A protein surface that mixes lysine and arginine with exposed hydrophobic side chains poses a chemical problem: a binder must bury the greasy parts without stranding the charges beside them. The DUF995 domain-containing protein from Litoreibacter presented such a site to a 120-residue nanobody.

Target sequence: MRVFVASLIAMSVLATGASADGFKRIMTEAEYLSIVAGKNYCNETGCWKARKNGRMTGKFGKAKFKAKWKWHKGFGCRSGTLGGKKVPDDCQLFEVSGKKLRVTRNQGRGKQVVYSHN

Starting nanobody: QVQLQESGGGLVQPGGSLRLSCAASGSIKDFIEIGWYRQAPGKQREQVATINRNGKLYYADSVKGRFTISRDNAKNTVYLQMNSLKPEDTAVYYCNALGLDKSSDPSRSWGQGTQVTVSS

This is the structural model for those sequences.
Amino acid sequence: MRVFVASLIAMSVLATGASADGFKRIMTEAEYLSIVAGKNYCNETGCWKARKNGRMTGKFGKAKFKAKWKWHKGFGCRSGTLGGKKVPDDCQLFEVSGKKLRVTRNQGRGKQVVYSHN
Amino acid sequence: QVQLQESGGGLVQPGGSLRLSCAASGSIKDFIEIGWYRQAPGKQREQVATINRNGKLYYADSVKGRFTISRDNAKNTVYLQMNSLKPEDTAVYYCNALGLDKSSDPSRSWGQGTQVTVSS
Repeated sequence: MRVFVASLIAMSVLATGASADGFKRIMTEAEYLSIVAGKNYCNETGCWKARKNGRMTGKFGKAKFKAKWKWHKGFGCRSGTLGGKKVPDDCQLFEVSGKKLRVTRNQGRGKQVVYSHN
Repeated sequence: QVQLQESGGGLVQPGGSLRLSCAASGSIKDFIEIGWYRQAPGKQREQVATINRNGKLYYADSVKGRFTISRDNAKNTVYLQMNSLKPEDTAVYYCNALGLDKSSDPSRSWGQGTQVTVSS
């Protein structure tokens, strides 16, 4: 009985946790720390890293990215500078698939950008 | 949103010169950086020269002393003066701008490219 219930719960989690394109939303700060923190995520514009202490660093072209992040109600929120210029604050929806991270701006209502780590 | 159009490419002999131009549809003073990349057949695209918002310049080691990047903010145009050209400079040259898009994300805009061929 407990084994069958556990199997049904696992199947239910798989059905609710997987999207059609294989990305799964990161829902909590603990998940964000486990999956994202410490990894160097890159695309054609540059690379960035979020650290467990709430700092972010990166480089886009020759411009240094410096920011802070915190988790808020299912979103990763950041504030900082790029090349010394303030970038607008934003709370972002995060999704993961293997080494890929999909970030959607404006609490999931804005532009999607995909990064990969090595 | 920003459109970039290159011009000034062509065929030139070794030791010759060319001047590339990149006209932008928006104000170039607002970019994080703008400049030139190149890609030779079978090679990865490489950064050649850029100028940032504060006027700081970057050159690849392979072009230092031979290439000069400049800009005209009033014309929203960036130039690459290429002197003492070598066969290894043969490539498609792309204008590129790094800025922020509507969502305030770093975003690159690319021109269509202009061919530079250095051959005798």

No experiments were used here; all structures and binding effects were computational predictions. Numbering runs sequentially along each chain, not by an antibody scheme.

At the outset, the nanobody's CDR1 touched target L82, its CDR2 lay by target K62 and K85, and its CDR3 covered target F60 and formed salt bridges with target R105 and K111. Each variant was compared with the parent sequence, the best design up to that point, and its substitutions were kept only if it became the new parent. Throughout, substituted residues belong to the nanobody, and the residues they contact belong to the target.

The first variant, S103D+S104E, acidified two CDR3 serines that had rested against K111 and P88, respectively. It ranked lower, and the model could not place it reliably on the target. Four consecutive acidic or polar positions already included two aspartates, so extra carboxylates may have crowded the loop with negative charge, although neither substitution was isolated.

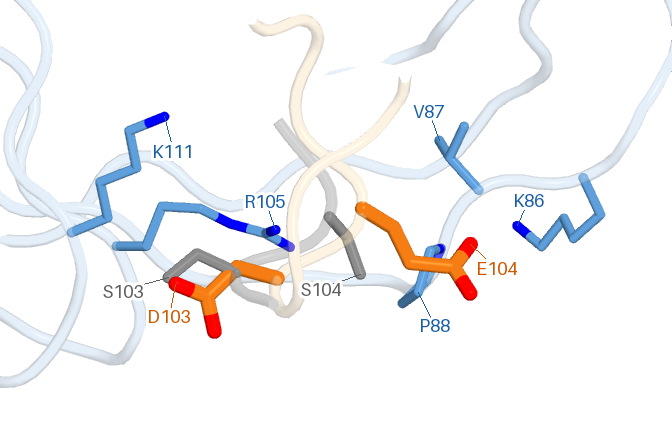
S103D+S104E near target P88, R105 and K111, with old side chains in gray, new ones in orange and target residues in blue. Throughout, dashed lines are the polar contacts of just the one model drawn; the description keeps to bonds found in a majority of the models.

S103K put a positive charge in place of the serine touching K111. This variant underperformed in silico and yielded no dependable pose. Repulsion from target K111 and R105 was a plausible cause.

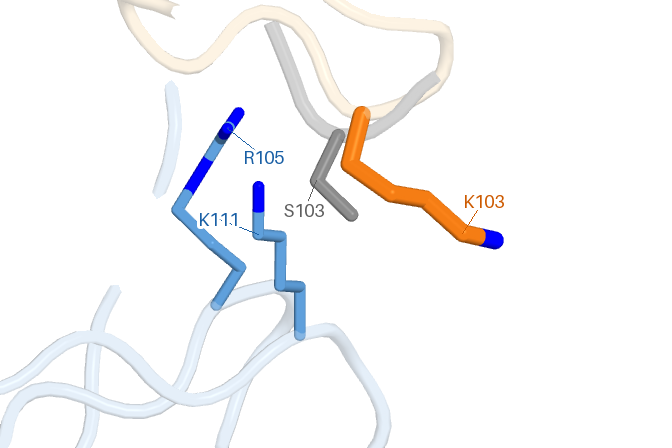
S103K beside target R105 and K111.

N52V replaced a CDR2 asparagine that had no consistent contact with the target. The modelled interface improved greatly, and the variant became the parent sequence. V52 packed against K62 and A63, while nanobody I32 reached K85 and nanobody D105 gained a salt bridge to K111. A compact nonpolar group probably suited the alanine methyl and the hydrocarbon stem of the lysine better than an amide did.

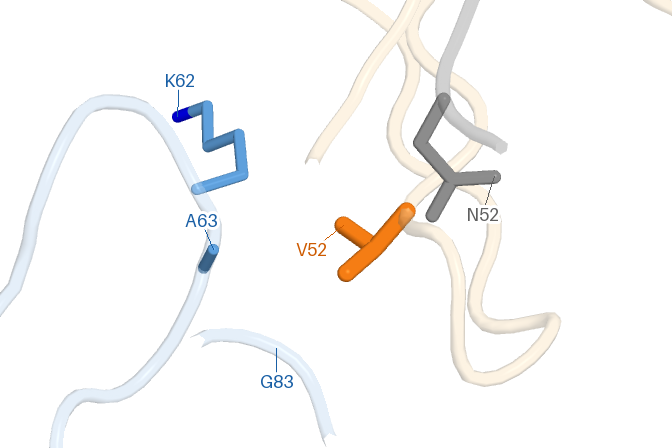
N52V with target K62, A63 and G83.

I32N+L98Y altered two hydrophobic contacts: I32 in CDR1 had leaned on L82 and K85, and L98 in CDR3 on F60. The result was a far poorer predicted binder, with no convincing placement. Asparagine may have been too polar, tyrosine too bulky, or both.

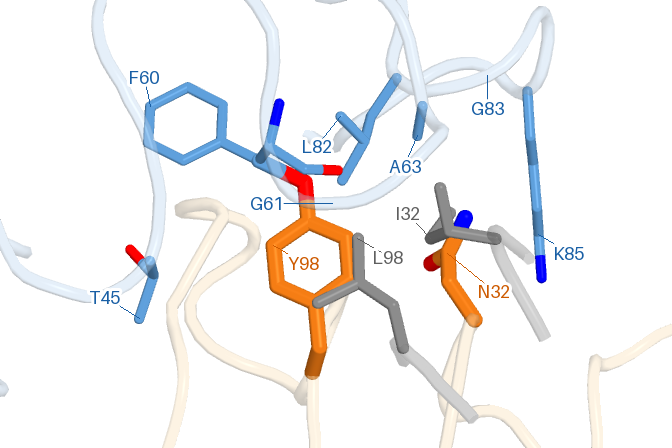
I32N+L98Y among target residues including F60, L82 and K85.

L100V shortened a CDR3 leucine that lay against K85. It was predicted to diminish binding sharply. V100 held no lasting contact, and nanobody I32 also lost K85, although nanobody R53 gained a hydrogen bond to the L82 backbone. Valine apparently lacked the reach to maintain this packing.

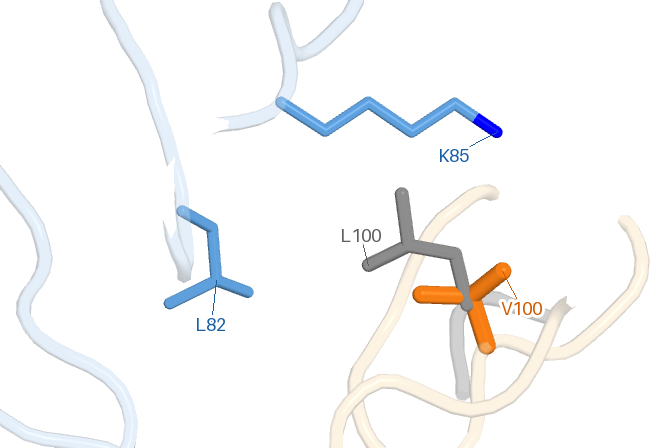
L100V near target L82 and K85.

In I32V+S103E, the isoleucine touching L82 and K85 was trimmed, and the serine on K111 became glutamate. The variant ranked about level with the parent sequence and was not kept. V32 retained only L82, whereas E103 packed against G110 and K111 and hydrogen-bonded to the K111 backbone. A loss and a gain may have cancelled; either way, an acid at 103 could be accommodated.

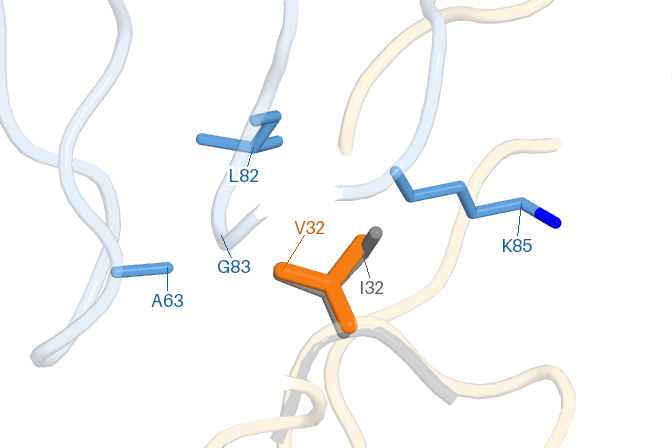
I32V with target A63, L82, G83 and K85.

V52T+R108H added a hydroxyl where valine met K62 and A63, and replaced a CDR3 arginine that only grazed G61. The modelled interface deteriorated. H108 reached T45, but T52 had no stable contact. Because threonine is nearly valine's shape, this suggested that position 52 needed nonpolar character, though the histidine might also have contributed.

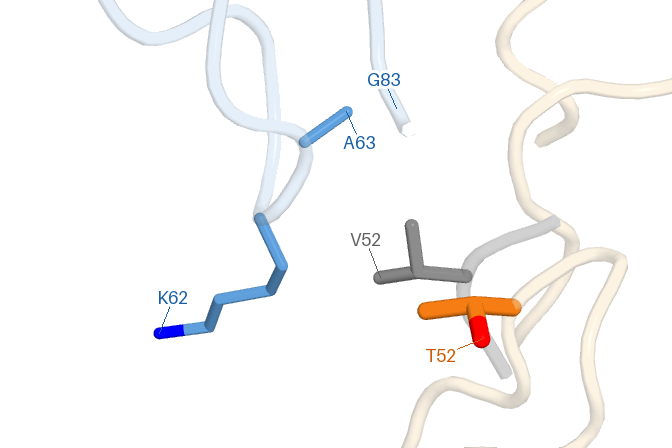
V52T beside target K62, A63 and G83.

S104G removed the CDR3 side chain that sat against P88. It outperformed the parent sequence in silico and was carried forward. G104 merely brushed R78, V87 and P88, so new packing did not explain the gain. Glycine may have let the loop adopt a less strained conformation.

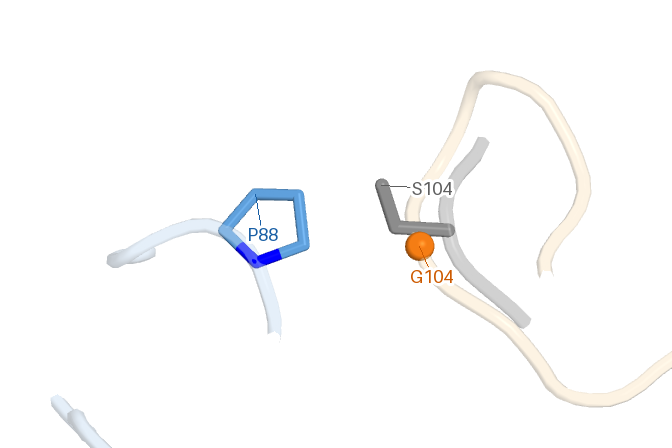
S104G next to target P88.

R53L exchanged a CDR2 arginine that packed against K85 despite their like charges. This variant ranked lower. L53 still touched K85, and the backbone of nanobody D30 gained a hydrogen bond to that lysine, but nanobody T50 lost K62. Removing the repulsion was evidently not enough, perhaps because leucine offered too little surface in return.

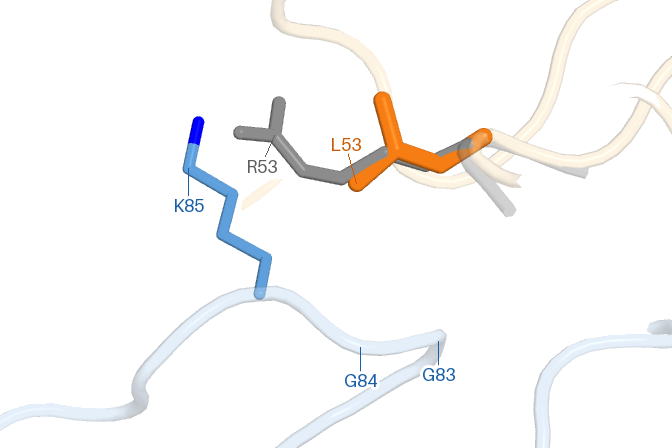
R53L with target G83, G84 and K85.

P106F+R108K changed the CDR3 proline nestled against F60 and L82, along with the arginine skimming G61. The variant underperformed badly in silico, and its position on the target was uncertain. Losing proline's compact, rigid ring seemed a likelier cause than the conservative lysine, but the two were not separated.

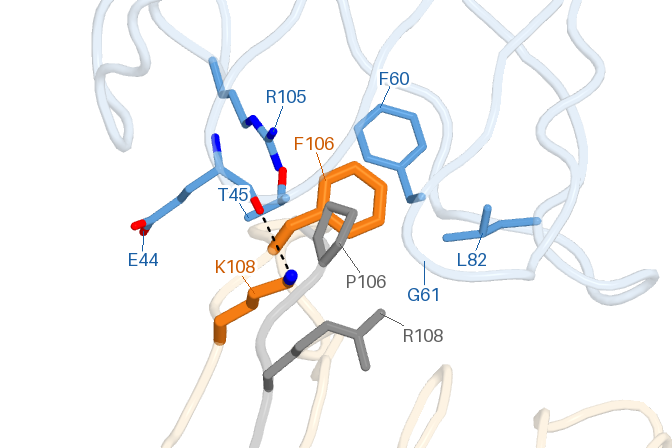
P106F+R108K among target residues including F60, G61 and L82.

D30N neutralized a CDR1 aspartate at the fringe of K85. Predicted binding was essentially unchanged, and the parent sequence stayed. N30 made the same marginal contact, while nanobody P106 picked up T45. The charge at 30 apparently mattered little in this setting.

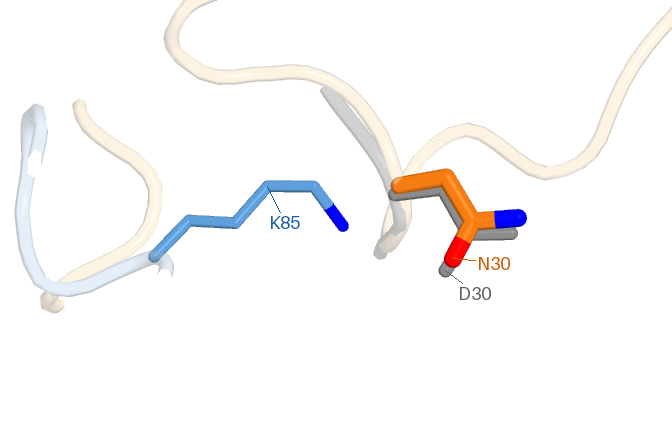
D30N near target K85.

F31L+R53Y combined a change at a CDR1 phenylalanine lacking steady target contact with another replacement of the arginine against K85. The pair was predicted to boost binding and gave the new parent sequence. L31 stayed clear of the target, while Y53 lay on G84 and K85. Elsewhere in the nanobody, V52 reached G83, N54 formed a backbone-to-backbone hydrogen bond with G83, and the D30 backbone bonded to K85; L100 lost K85 and P106 lost L82. A flat, uncharged ring plausibly suited this glycine-rich target loop, though an indirect contribution from L31 could not be excluded.

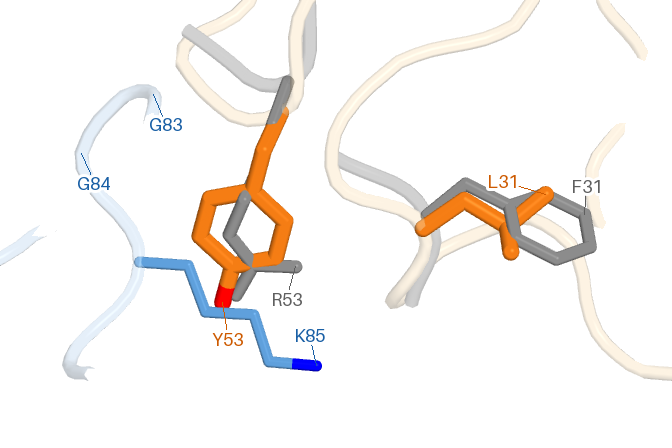
F31L+R53Y with target G83, G84 and K85.

N54D+D105N moved a negative charge from CDR3 to CDR2. N54 had bonded to G83 through its backbone, and D105 had formed salt bridges with both R105 and K111. The variant was a poorer predicted binder. D54 preserved the G83 contacts, but N105 only packed against and hydrogen-bonded to target R105. The missing salt bridges were the likeliest explanation.

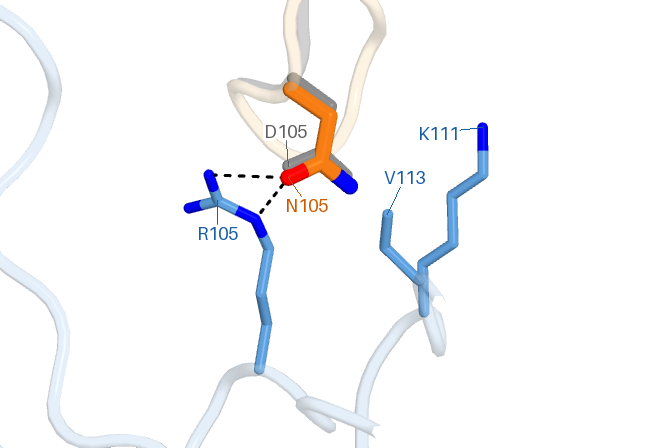
D105N facing target R105, K111 and V113.

D30F+Y58M replaced the aspartate whose backbone bonded to K85 and a CDR2 tyrosine lying on K62. The modelled interface deteriorated severely. F30 packed against L82 and K85, and M58 still met K62, but the nanobody shifted: its I32 left K85, and its Q47 and T50 left K62. The new ring may have gained contact at the expense of the overall fit.

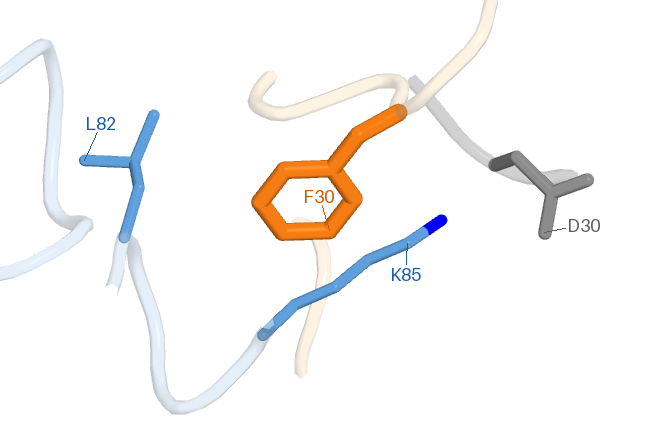
D30F near target L82 and K85, with the old binder laid onto the new pose.

L98K introduced a charge where leucine had covered F60. It ranked far lower, and no trustworthy pose emerged. Burying an ammonium group at a hydrophobic contact, on an already basic surface, was probably costly.

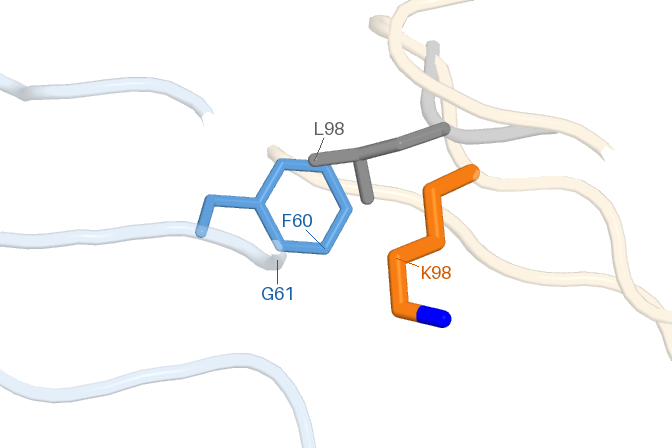
L98K beside target F60 and G61.

D30N+Y53N put amides in place of the aspartate bonded through its backbone to K85 and the tyrosine spanning G84 and K85. The pair was predicted to diminish binding. Both asparagines scarcely reached the target, and nanobody V52 and N54 lost their hold on G83. Since D30N alone had been neutral in an earlier parent, the loss of the ring was the stronger suspect.

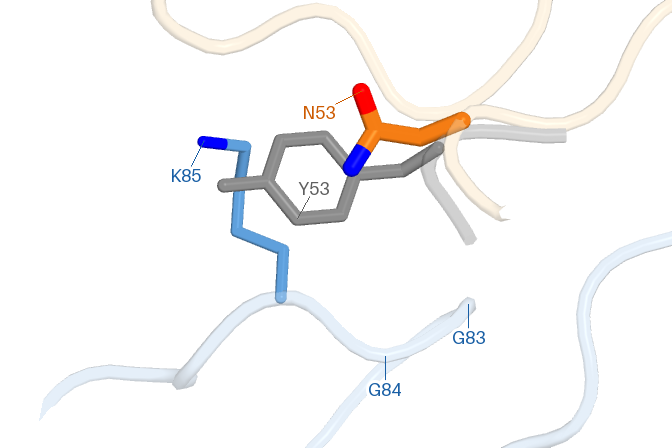
Y53N with target G83, G84 and K85.

V52P+P106R changed the valine contacting K62, A63 and G83 and the proline on F60. This variant was a much poorer predicted binder. P52 had no persistent contact, and nanobody Y53 slipped off G84. R106 touched T45, F60 and L82 and hydrogen-bonded to Y115, but approached the like charge of R78. Distortion of CDR2 by proline and repulsion at 106 could each have contributed.

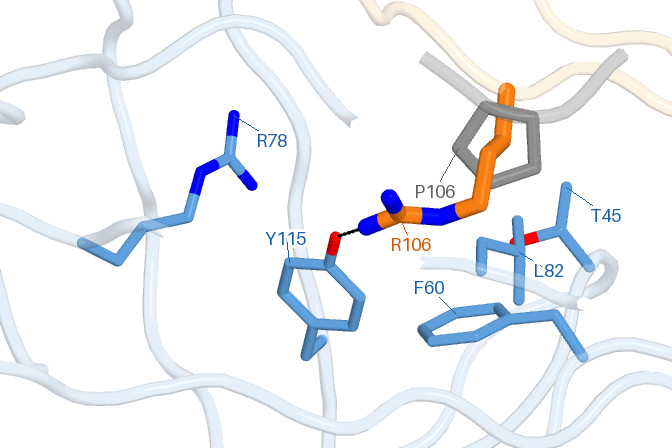
P106R among target T45, F60, R78, L82 and Y115.

D30W placed a large indole on the residue whose backbone bonded to K85. It underperformed heavily in silico. W30 packed against L82 and K85, but the pose shifted, and nanobody I32, Q47 and T50 lost the same contacts as with D30F+Y58M. Here the substitution stood alone, which suggested that bulk at 30 was enough to displace the nanobody.

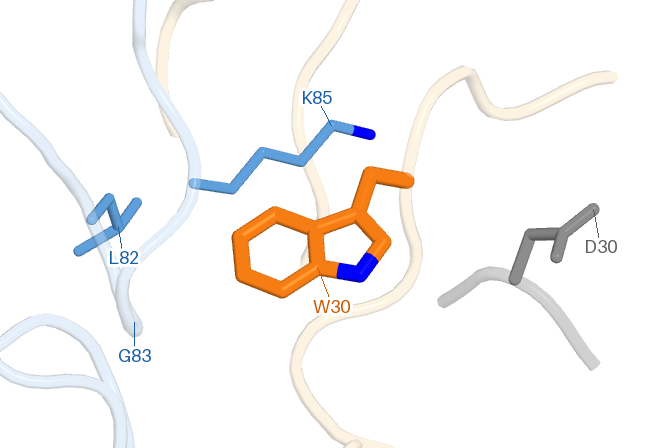
D30W near target L82, G83 and K85, with the old binder laid onto the new pose.

The best design overall carried F31L+N52V+R53Y+S104G. It ranked far higher than the starting nanobody, and its interface was modelled with confidence.

Final nanobody: QVQLQESGGGLVQPGGSLRLSCAASGSIKDLIEIGWYRQAPGKQREQVATIVYNGKLYYADSVKGRFTISRDNAKNTVYLQMNSLKPEDTAVYYCNALGLDKSGDPSRSWGQGTQVTVSS

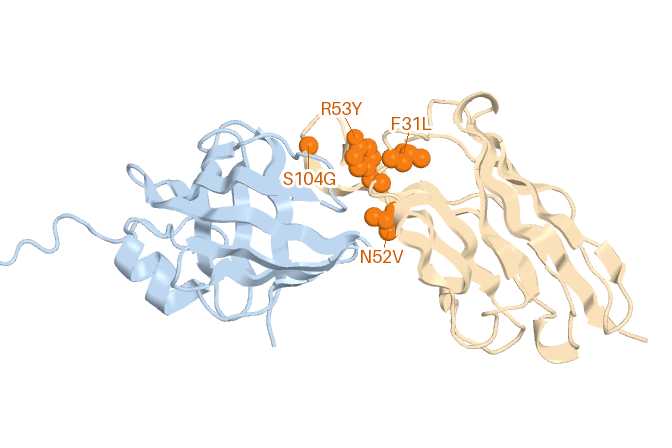
The whole final complex, with the target in pale blue, the binder in pale orange and the side chains that differ from the start as orange spheres.

For this target, the predictions favored fitted nonpolar packing alongside well-placed acids. In CDR2, that meant valine at 52 against target K62, A63 and G83, and an uncharged aromatic ring at 53 over target G84 and K85. Aliphatic residues at nanobody 32 and 98 and proline at 106 covered target L82 and F60, while position 100 preferred leucine to valine. Nanobody D101 and D105 paired with the basic patch of target R105 and K111, and glycine was favored at 104. The predictions argued against positive charge at nanobody 98 or 103, large aromatics at 30 and, less certainly because those substitutions came in pairs, polar residues at 32 or 52, bulky replacements for P106 and loss of the acid at 105.